Biochemist: An aspartate stands out on a loop among the leucines, prolines and aromatic rings of this site. The target is a PIN domain-containing protein from Bacteroidota, and the binder is a 67-residue helical minibinder.

The target sequence: MVLDTNLVIGYIRRGQSLPTRAIISVIVAAELEAFALKADWGYQKVYVMRTIFERFPPISISEELIPTYAFLDAYSQGKLKETPLLPGVSARNMGKNDLWLAATALYFDEELHTADNDFDHLHGAGVLVVKSV

The starting binder: QKYFSKKARRRIRRIVLKNLLRWVLRQKRKGEPLSPEIREQLARIAYAWADPDGRDLARRLRRAAAQ

The predicted pose of the binder on its target:
Amino acid sequence: MVLDTNLVIGYIRRGQSLPTRAIISVIVAAELEAFALKADWGYQKVYVMRTIFERFPPISISEELIPTYAFLDAYSQGKLKETPLLPGVSARNMGKNDLWLAATALYFDEELHTADNDFDHLHGAGVLVVKSV
Amino acid sequence: QKYFSKKARRRIRRIVLKNLLRWVLRQKRKGEPLSPEIREQLARIAYAWADPDGRDLARRLRRAAAQ
């Protein structure tokens, strides 16, 4: 399962272990590192974050994701003739980090776990979005 | 390059078809029927993407969407 950044922050703040099958994108790792700096995290939270990266080594963005990223971006903007947005779904311009995360989940055939509504339209593109609240 | 390989495009299509099928089956288990418009669009996708590697998935998606 691919976790978004906000879910990982929640696990750290609650002192909870990540699910054993968690996948951490390098995008999530970078956002988490930046969040830790901006939130002025102390020694204990930073130590937990480092331990997470040791147990769940962040996966890199590779060239293999390019076609999937392009598909999801064009799908989200309603630009694909063969796979238009589902009826009743409005076009949207997804954030680049969100696109990479969704592309990671789709390409590796993993569930995308998020509390964010920004992925809700992606069911129509075959992204397995799991809302975790 | 401007274009991606035919192999990469086929892989994405198979995963999408499989996951659309999973999504349809989940909606049915929840008792949340798909609208006729959504059913028609899923059938069109299944027909358009029925390449040799995805033919069985495309057939299953068409059947699940029709029910």
């Amino acid at each position: 399962m691919v976790l978004d950044t906000n879910l990982v922050i929640g696990y750290i703040r609650r002192g909870q272990s990540l699910p054993t099958r968690a996948i951490i994108s390098v995008i999530v790792a970078a956002e988490l590192e930046a969040f830790a700096l901006k939130a002025d995290w102390g020694y204990q939270k930073v130590y937990v974050m480092r331990t997470i990266f040791e147990r769940f080594p962040p996966i890199s963005i590779s060239e293999e994701l390019i076609p999937t990223y392009a598909f999801l971006d064009a799908y989200s903007q309603g630009k694909l003739k063969e796979t238009p947005l589902l009826p009743g779904v409005s076009a949207r311009n997804m954030g680049k980090n969100d696109l990479w995360l969704a592309a990671t989940a789709l390409y590796f055939d993993e569930e995308l776990h998020t509390a964010d509504n920004d992925f809700d339209h992606l069911h129509g593109a075959g992204v397995l979005v799991v809302k975790s609240v | 390059q401007k274009y991606f390989s035919k192999k990469a495009r086929r892989r994405i299509r198979r995963i999408v078809l499989k996951n659309l099928l999973r999504w349809v089956l989940r909606q049915k288990r929840k008792g949340e029927p798909l609208s006729p418009e959504i059913r028609e669009q899923l059938a069109r996708i299944a027909y358009a993407w029925a390449d040799p590697d995805g033919r069985d998935l495309a057939r299953r998606l068409r059947r699940a969407a029709a029910q």

Structural biologist: Every structure and binding effect here is computed rather than measured, and may be mistaken. Each candidate carries swaps in the binder and is compared with the parent sequence, the best design so far.

Biochemist: Say whether p.Trp23Ala raises binding.

Structural biologist: It doesn't; predicted binding falls sharply. In the parent sequence, Trp23 on the first helix lies against the target's Leu86 and His123. With alanine, the binder cannot be placed reliably, which suggests that the broad ring supplies packing a methyl group cannot.

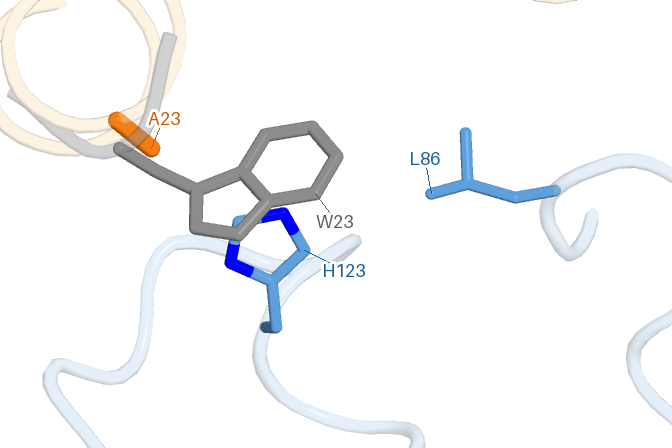
The p.Trp23Ala swap, with the old side chain gray, the new one orange, and target Leu86 and His123 blue. Each close-up shows one of several predicted models, with close polar atoms joined by dashes; a bond that most other predictions lack is treated as absent in the text.

Biochemist: True or false: p.Gln41Tyr makes this a weaker binder.

Structural biologist: True, it is predicted to be weaker. Gln41, on the binder's second helix, hydrogen-bonds to the backbone of target Pro84 and Leu85. Tyrosine bonds to the backbone of target Gly124 instead, while binder Asn19 loses its bond to target Asp109 and binder Trp23 leaves target Leu86. The bulky ring may unsettle its neighbours.

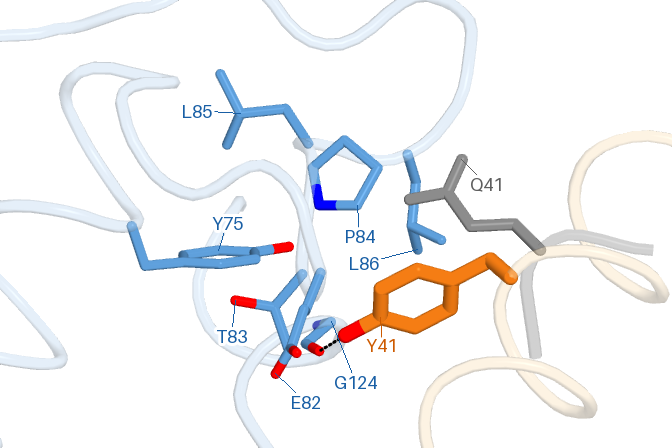
The p.Gln41Tyr swap beside target Pro84, Leu85, Leu86 and Gly124.

Biochemist: Would p.Arg11Trp/p.Asn19Ser/p.Gln41Leu/p.Trp49Asp hurt how the binder sticks?

Structural biologist: Yes, it's predicted to hurt badly. The original residues all make hydrogen bonds, with partners including target Tyr107, Asp109, Pro84 and Glu82. No dependable complex emerges without them, and the blame can't be assigned to any one swap.

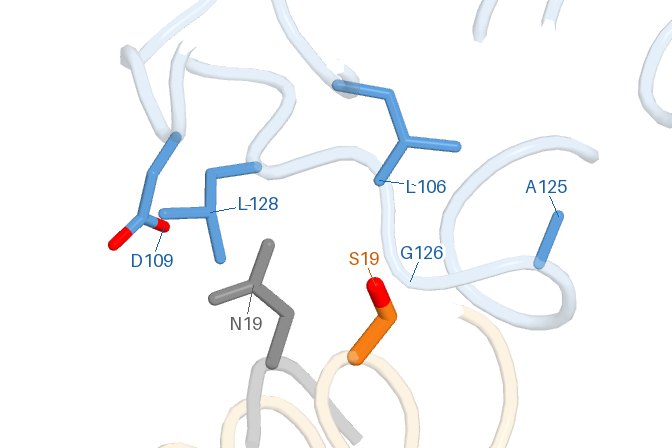
The p.Asn19Ser swap near target Asp109, Gly126 and Leu128.

Biochemist: Briefly: p.Phe4Val and binding?

Structural biologist: Little predicted effect. Phe4, in the binder's opening loop, rests on target Ile66 and Pro67, whereas valine finds no lasting partner. The bond from binder Asn19 to target Asp109 also drops out, so both losses seem tolerable here. The parent sequence stays.

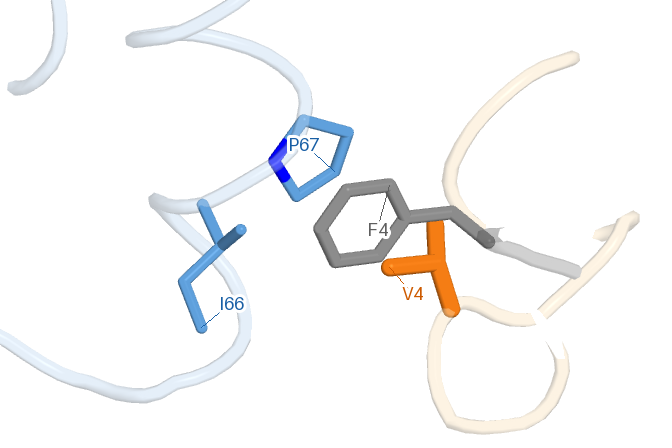
The p.Phe4Val swap with target Ile66 and Pro67.

Biochemist: Tell me whether p.Gln41Thr raises binding.

Structural biologist: It does in the prediction, and this becomes the parent sequence. Threonine gives up glutamine's backbone bonds and nestles against target Leu86 and Pro87. A short, branched side chain may fit this loop better than glutamine or tyrosine. Elsewhere, binder Arg22 and Ile45 gain packing, while binder Arg13 and Trp49 lose polar links to target Glu82.

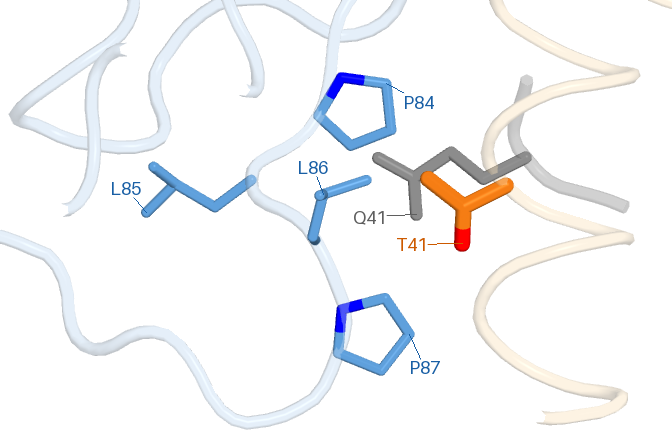
The p.Gln41Thr swap along target Pro84 through Pro87.

Biochemist: True or false: p.Ile38Met weakens binding.

Structural biologist: False; predicted binding barely shifts. Ile38 on the binder's second helix touches target Pro87, and the longer methionine also reaches Leu86. That extra contact brings no evident benefit, so isoleucine stays.

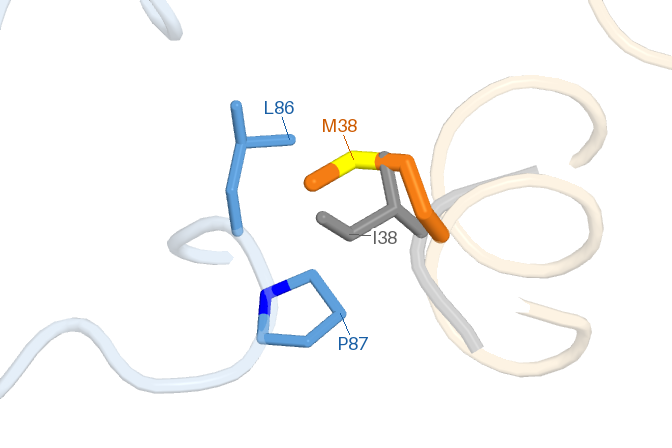
The p.Ile38Met swap beside target Leu86 and Pro87.

Biochemist: Would p.Asn19Leu hurt the binder's hold?

Structural biologist: Yes, a large loss is predicted. Asn19, on the binder's first helix, hydrogen-bonds to target Asp109 and the Gly126 backbone, and lies against Leu128. Leucine is similar in size but its side chain cannot make those bonds, which may be why no convincing arrangement appears.

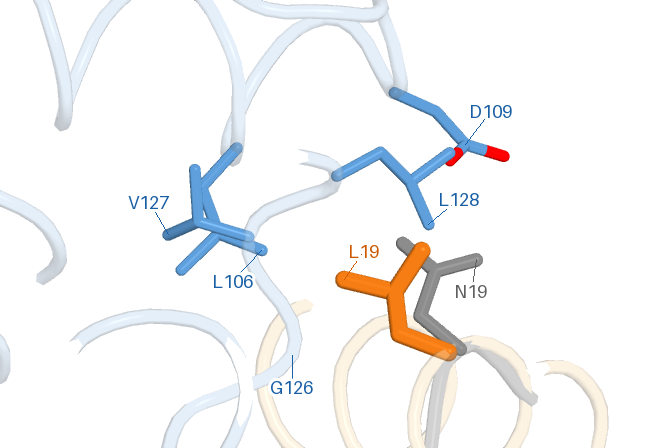
The p.Asn19Leu swap overlaid on the parent's pose, with target Asp109, Gly126 and Leu128.

Biochemist: In short: p.Asn19Arg and binding?

Structural biologist: Greatly impairs it, by prediction. Arginine might seem a natural partner for target Asp109, yet the binder's position becomes uncertain. It is probably too long for the space where asparagine bridges that aspartate and the target backbone.

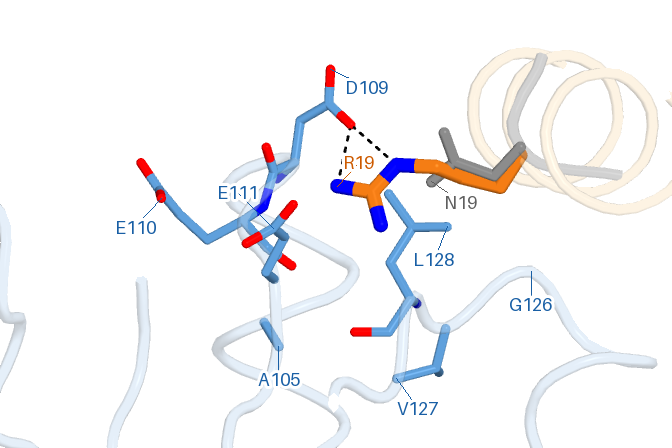
The p.Asn19Arg swap near target Asp109, Glu111 and Gly126.

Biochemist: Say whether p.Leu20Ile/p.Glu37Ala/p.Arg44His/p.Ala48Gly raises binding.

Structural biologist: It doesn't; computed binding is flat. Binder positions 20 and 37 still meet target Gly124 and Pro87, respectively. Binder His44 gains a bond to the target's Lys81 backbone, while binder Gly48 only grazes target Glu82, where alanine packs. Gains and losses may cancel, and none of these swaps is kept.

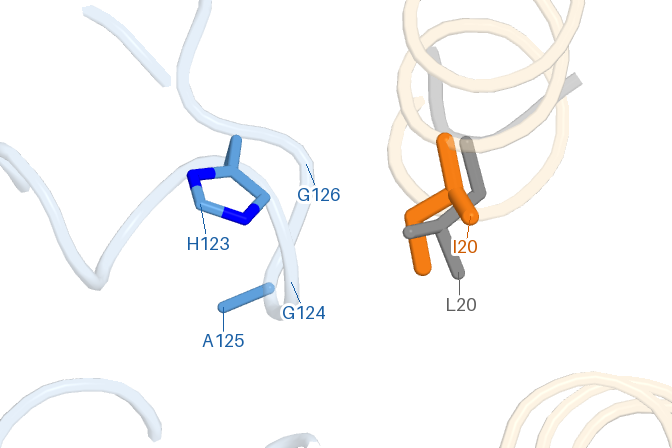
The p.Leu20Ile swap beside target His123 through Gly126.

Biochemist: True or false: p.Arg22Ala makes a weaker binder.

Structural biologist: False; modelled binding hardly moves. Arg22 on the binder's first helix forms a salt bridge with target Glu111 and touches Leu128, and alanine does neither. Salt bridges often contribute little when water competes for the charges, as may happen here. The parent sequence keeps arginine.

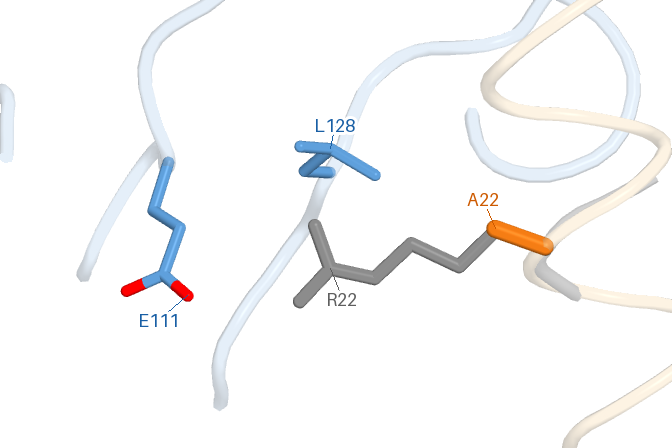
The p.Arg22Ala swap with target Glu111 and Leu128.

Biochemist: Would p.Asn19His hurt how it sticks?

Structural biologist: Yes, it's expected to hurt a great deal. Yet histidine keeps the hydrogen bonds to target Asp109 and Gly126, and the only contact lost is between binder Ile45 and target Pro84. The contacts don't explain so large a drop.

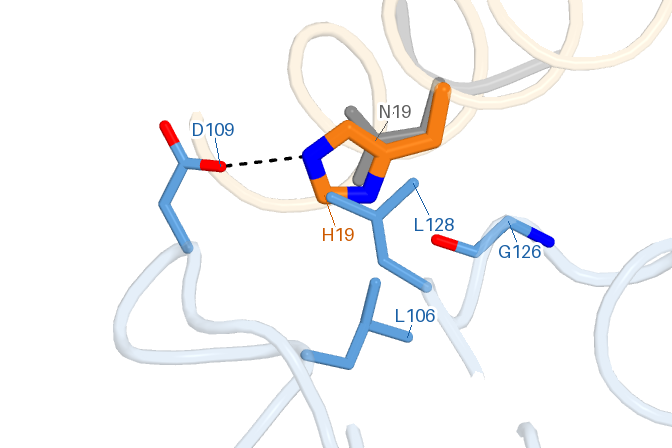
The p.Asn19His swap among target Leu106, Asp109, Gly126 and Leu128.

Biochemist: Briefly: p.Asn19Gln and binding?

Structural biologist: Severely impairs it, as modelled, leaving no trustworthy placement. Glutamine offers target Asp109 and Gly126 the same amide on a chain one carbon longer. Taken with leucine, arginine and histidine, this suggests that the position needs asparagine's exact reach and shape as well as its polarity.

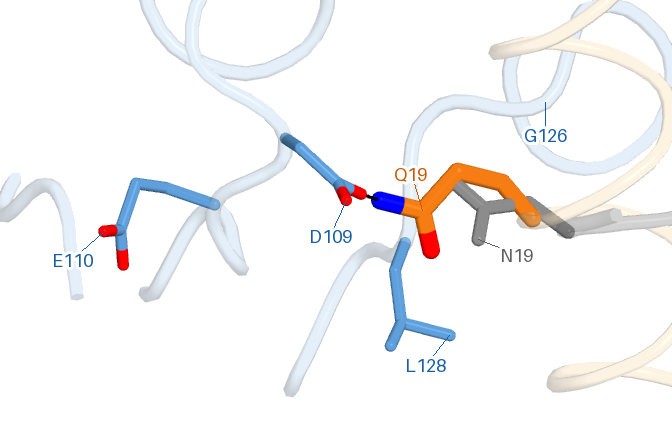
The p.Asn19Gln swap near target Asp109, Gly126 and Leu128.

Biochemist: Say whether p.Ile45Tyr raises binding.

Structural biologist: It does, by prediction, and it is carried forward. Ile45 on the binder's second helix touches target Thr83 and Pro84. Tyrosine extends that packing to target Tyr75, Leu86 and Gly124, and hydrogen-bonds to Tyr75 and the Pro84 and Leu86 backbone. A ring with a polar tip seems to fill this space well, although binder Val16 loses touch with target Phe71.

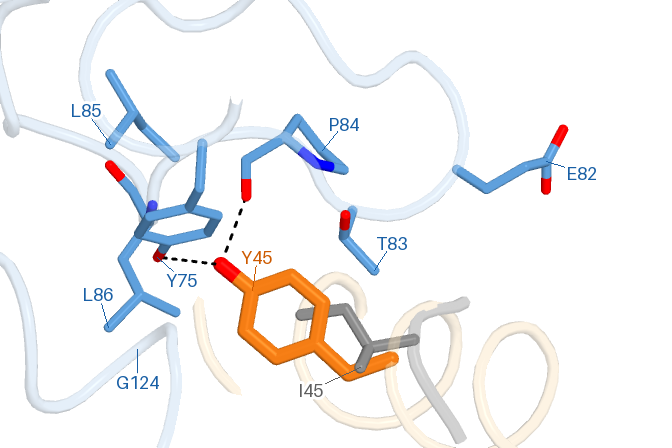
The p.Ile45Tyr swap among target Tyr75, Thr83, Pro84, Leu86 and Gly124.

Biochemist: True or false: p.Val16Leu/p.Arg22Tyr/p.Leu42Ala/p.Arg44Thr weakens the binder.

Structural biologist: True, it is predicted to be far weaker, with no well-defined complex. In the parent sequence, Val16 sits against target Leu106 and Ala125, and binder Arg44 bonds to the target's Lys81 backbone. Crowding by leucine or loss of that bond could contribute, but neither swap is seen alone.

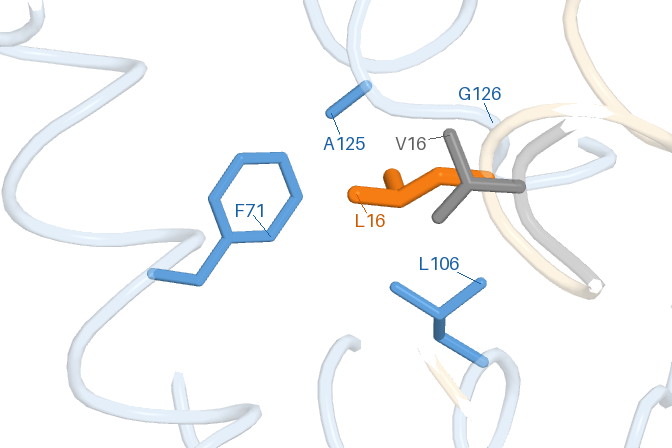
The p.Val16Leu swap overlaid on the parent's pose, with target Phe71, Leu106 and Ala125.

Biochemist: Would p.Arg60Glu hurt binding?

Structural biologist: No, no real effect is expected. Position 60 lies on the binder's third helix, and neither side chain engages the target, which probably explains why reversing the charge matters so little. Binder Tyr3 picks up a contact with target Leu80, but the parent sequence stands.

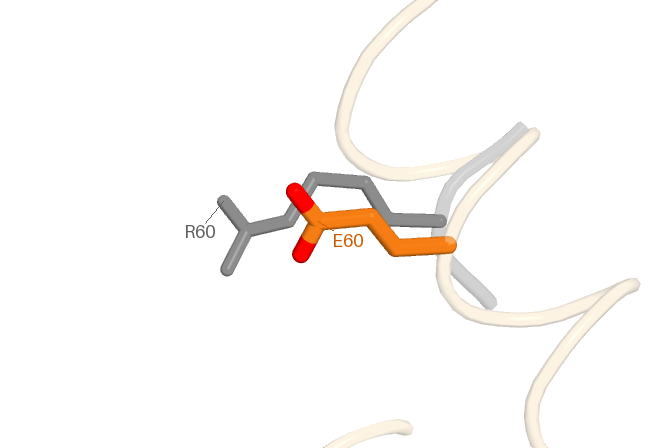
The p.Arg60Glu swap, with no target residue near enough to draw.

Biochemist: In short: p.Lys2Asn/p.Ile15Ser/p.Glu32Lys/p.Tyr45Thr and binding?

Structural biologist: Impairs it, in the prediction. Binder Thr45 only brushes the target loop, giving up tyrosine's packing and hydrogen bonds. Binder position 15 trades contact with target Asp109 for a bond to the Leu106 backbone, and binder loop positions 2 and 32 stay clear of the target. Losing tyrosine is a plausible cause, though it isn't isolated.

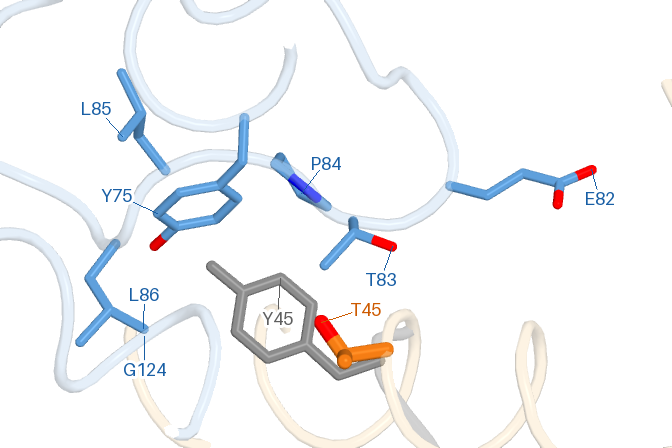
The p.Tyr45Thr swap near target Tyr75, Glu82, Thr83 and Pro84.

Biochemist: Tell me whether p.Ile38Glu/p.Ala43Arg/p.Arg44Gln/p.Trp49Leu raises binding.

Structural biologist: It does, as computed, and all four second-helix swaps enter the parent sequence. Binder Gln44 keeps arginine's bond to the target's Lys81 backbone and adds one to that of Glu82. Binder Leu49 rests on target Thr83, where tryptophan meets Phe71. The binder's Glu38 still touches target Pro87, and its Arg43 has no steady partner. A closer fit to the loop may outweigh some contacts lost by binder Tyr45, but the credit belongs to the group.

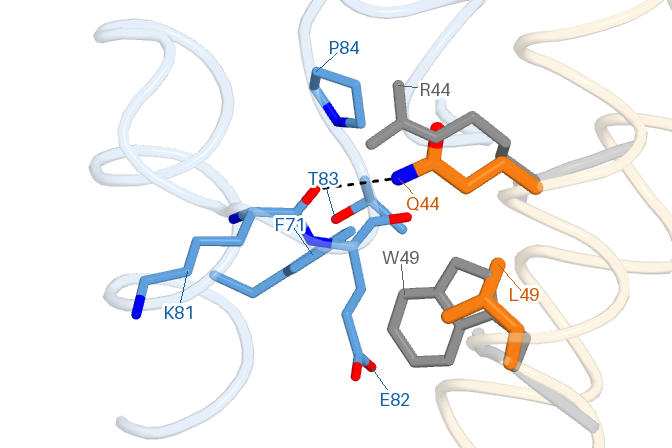
The p.Arg44Gln/p.Trp49Leu swaps with target Phe71 and Lys81 through Pro84.

Biochemist: True or false: p.Lys18Asn/p.Asn19Ser/p.Trp23Tyr/p.Glu37Lys makes a weaker binder.

Structural biologist: True, much weaker by prediction, and its placement is unresolved. The candidate removes binder Lys18, which forms a salt bridge with target Asp109, and changes a neighbour of target Pro87. It also replaces binder Asn19 and Trp23, each sensitive on its own, so several causes are possible.

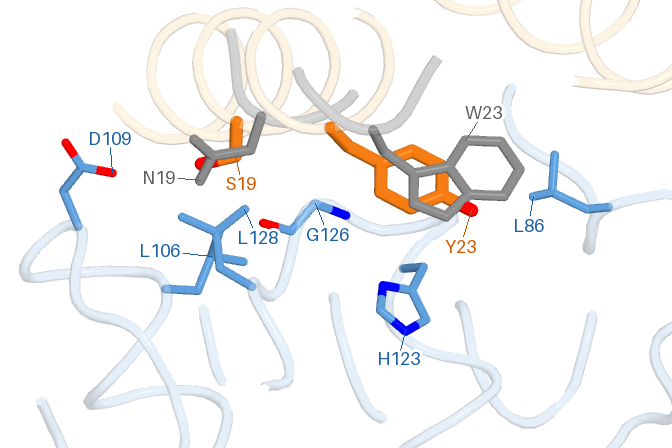
The p.Asn19Ser/p.Trp23Tyr swaps with target Leu86, Asp109, His123 and Gly126.

Biochemist: Would p.Phe4Met/p.Trp23Arg/p.Tyr45Ser/p.Ala48Leu hurt its hold?

Structural biologist: Yes, it's predicted to hurt severely, and no credible complex emerges. Binder Trp23 and Tyr45 both lean on target Leu86, so removing both rings probably strips away important packing. The other swaps, beside target Pro67 and Glu82, may also contribute.

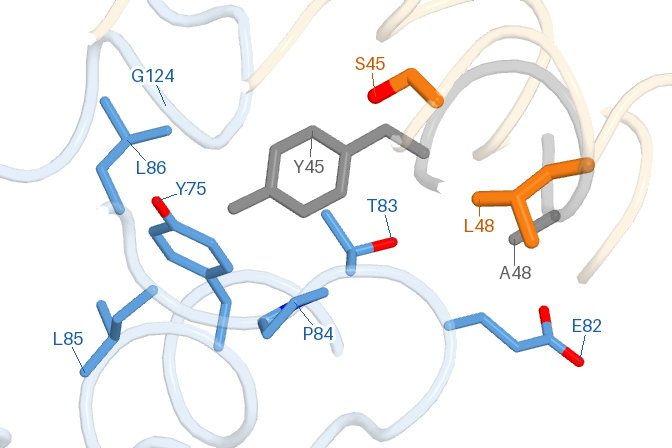
The p.Tyr45Ser/p.Ala48Leu swaps near target Tyr75, Glu82, Pro84 and Leu86.

Biochemist: Which design comes out best overall?

Structural biologist: The one carrying p.Ile38Glu/p.Gln41Thr/p.Ala43Arg/p.Arg44Gln/p.Ile45Tyr/p.Trp49Leu. It is predicted to bind far better than the starting binder, with a confidently modelled interface.

Its sequence: QKYFSKKARRRIRRIVLKNLLRWVLRQKRKGEPLSPEERETLRQYAYALADPDGRDLARRLRRAAAQ

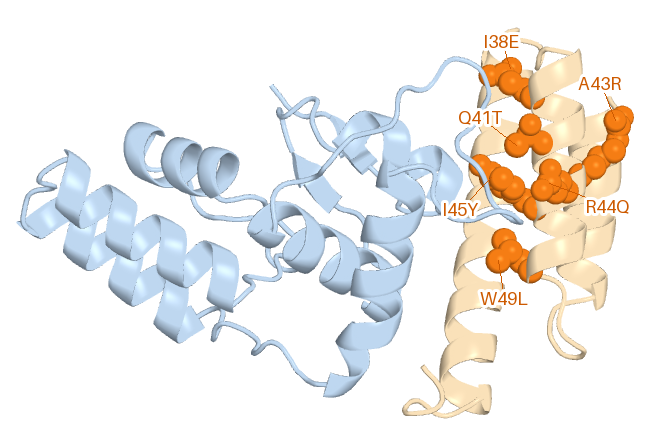
The whole final complex, with the target pale blue, the binder pale orange, and side chains that differ from the start as orange spheres.

Biochemist: So what does this target want from a binder?

Structural biologist: On the binder's first helix, the predictions favor asparagine at 19, bridging target Asp109 and the Gly126 backbone, and tryptophan at 23, covering target Leu86 and His123. Binder Val16 and Lys18 add packing and a salt bridge, though neither is varied alone.

On the second helix, they favor a compact threonine at 41 against target Leu86 and Pro87, and a tyrosine at 45 that packs along the same loop and hydrogen-bonds to target Tyr75. Binder Glu38, Arg43, Gln44 and Leu49 are favored as a set, while binder positions 4, 22 and 60 tolerate their single swaps.

The predictions argue against replacing binder Asn19, even with a close relative, against stripping the rings from 23 or 45, and against a bulky tyrosine at 41. They favor side chains whose size and hydrogen-bonding reach match the target's loops, since an added contact alone does not ensure a gain.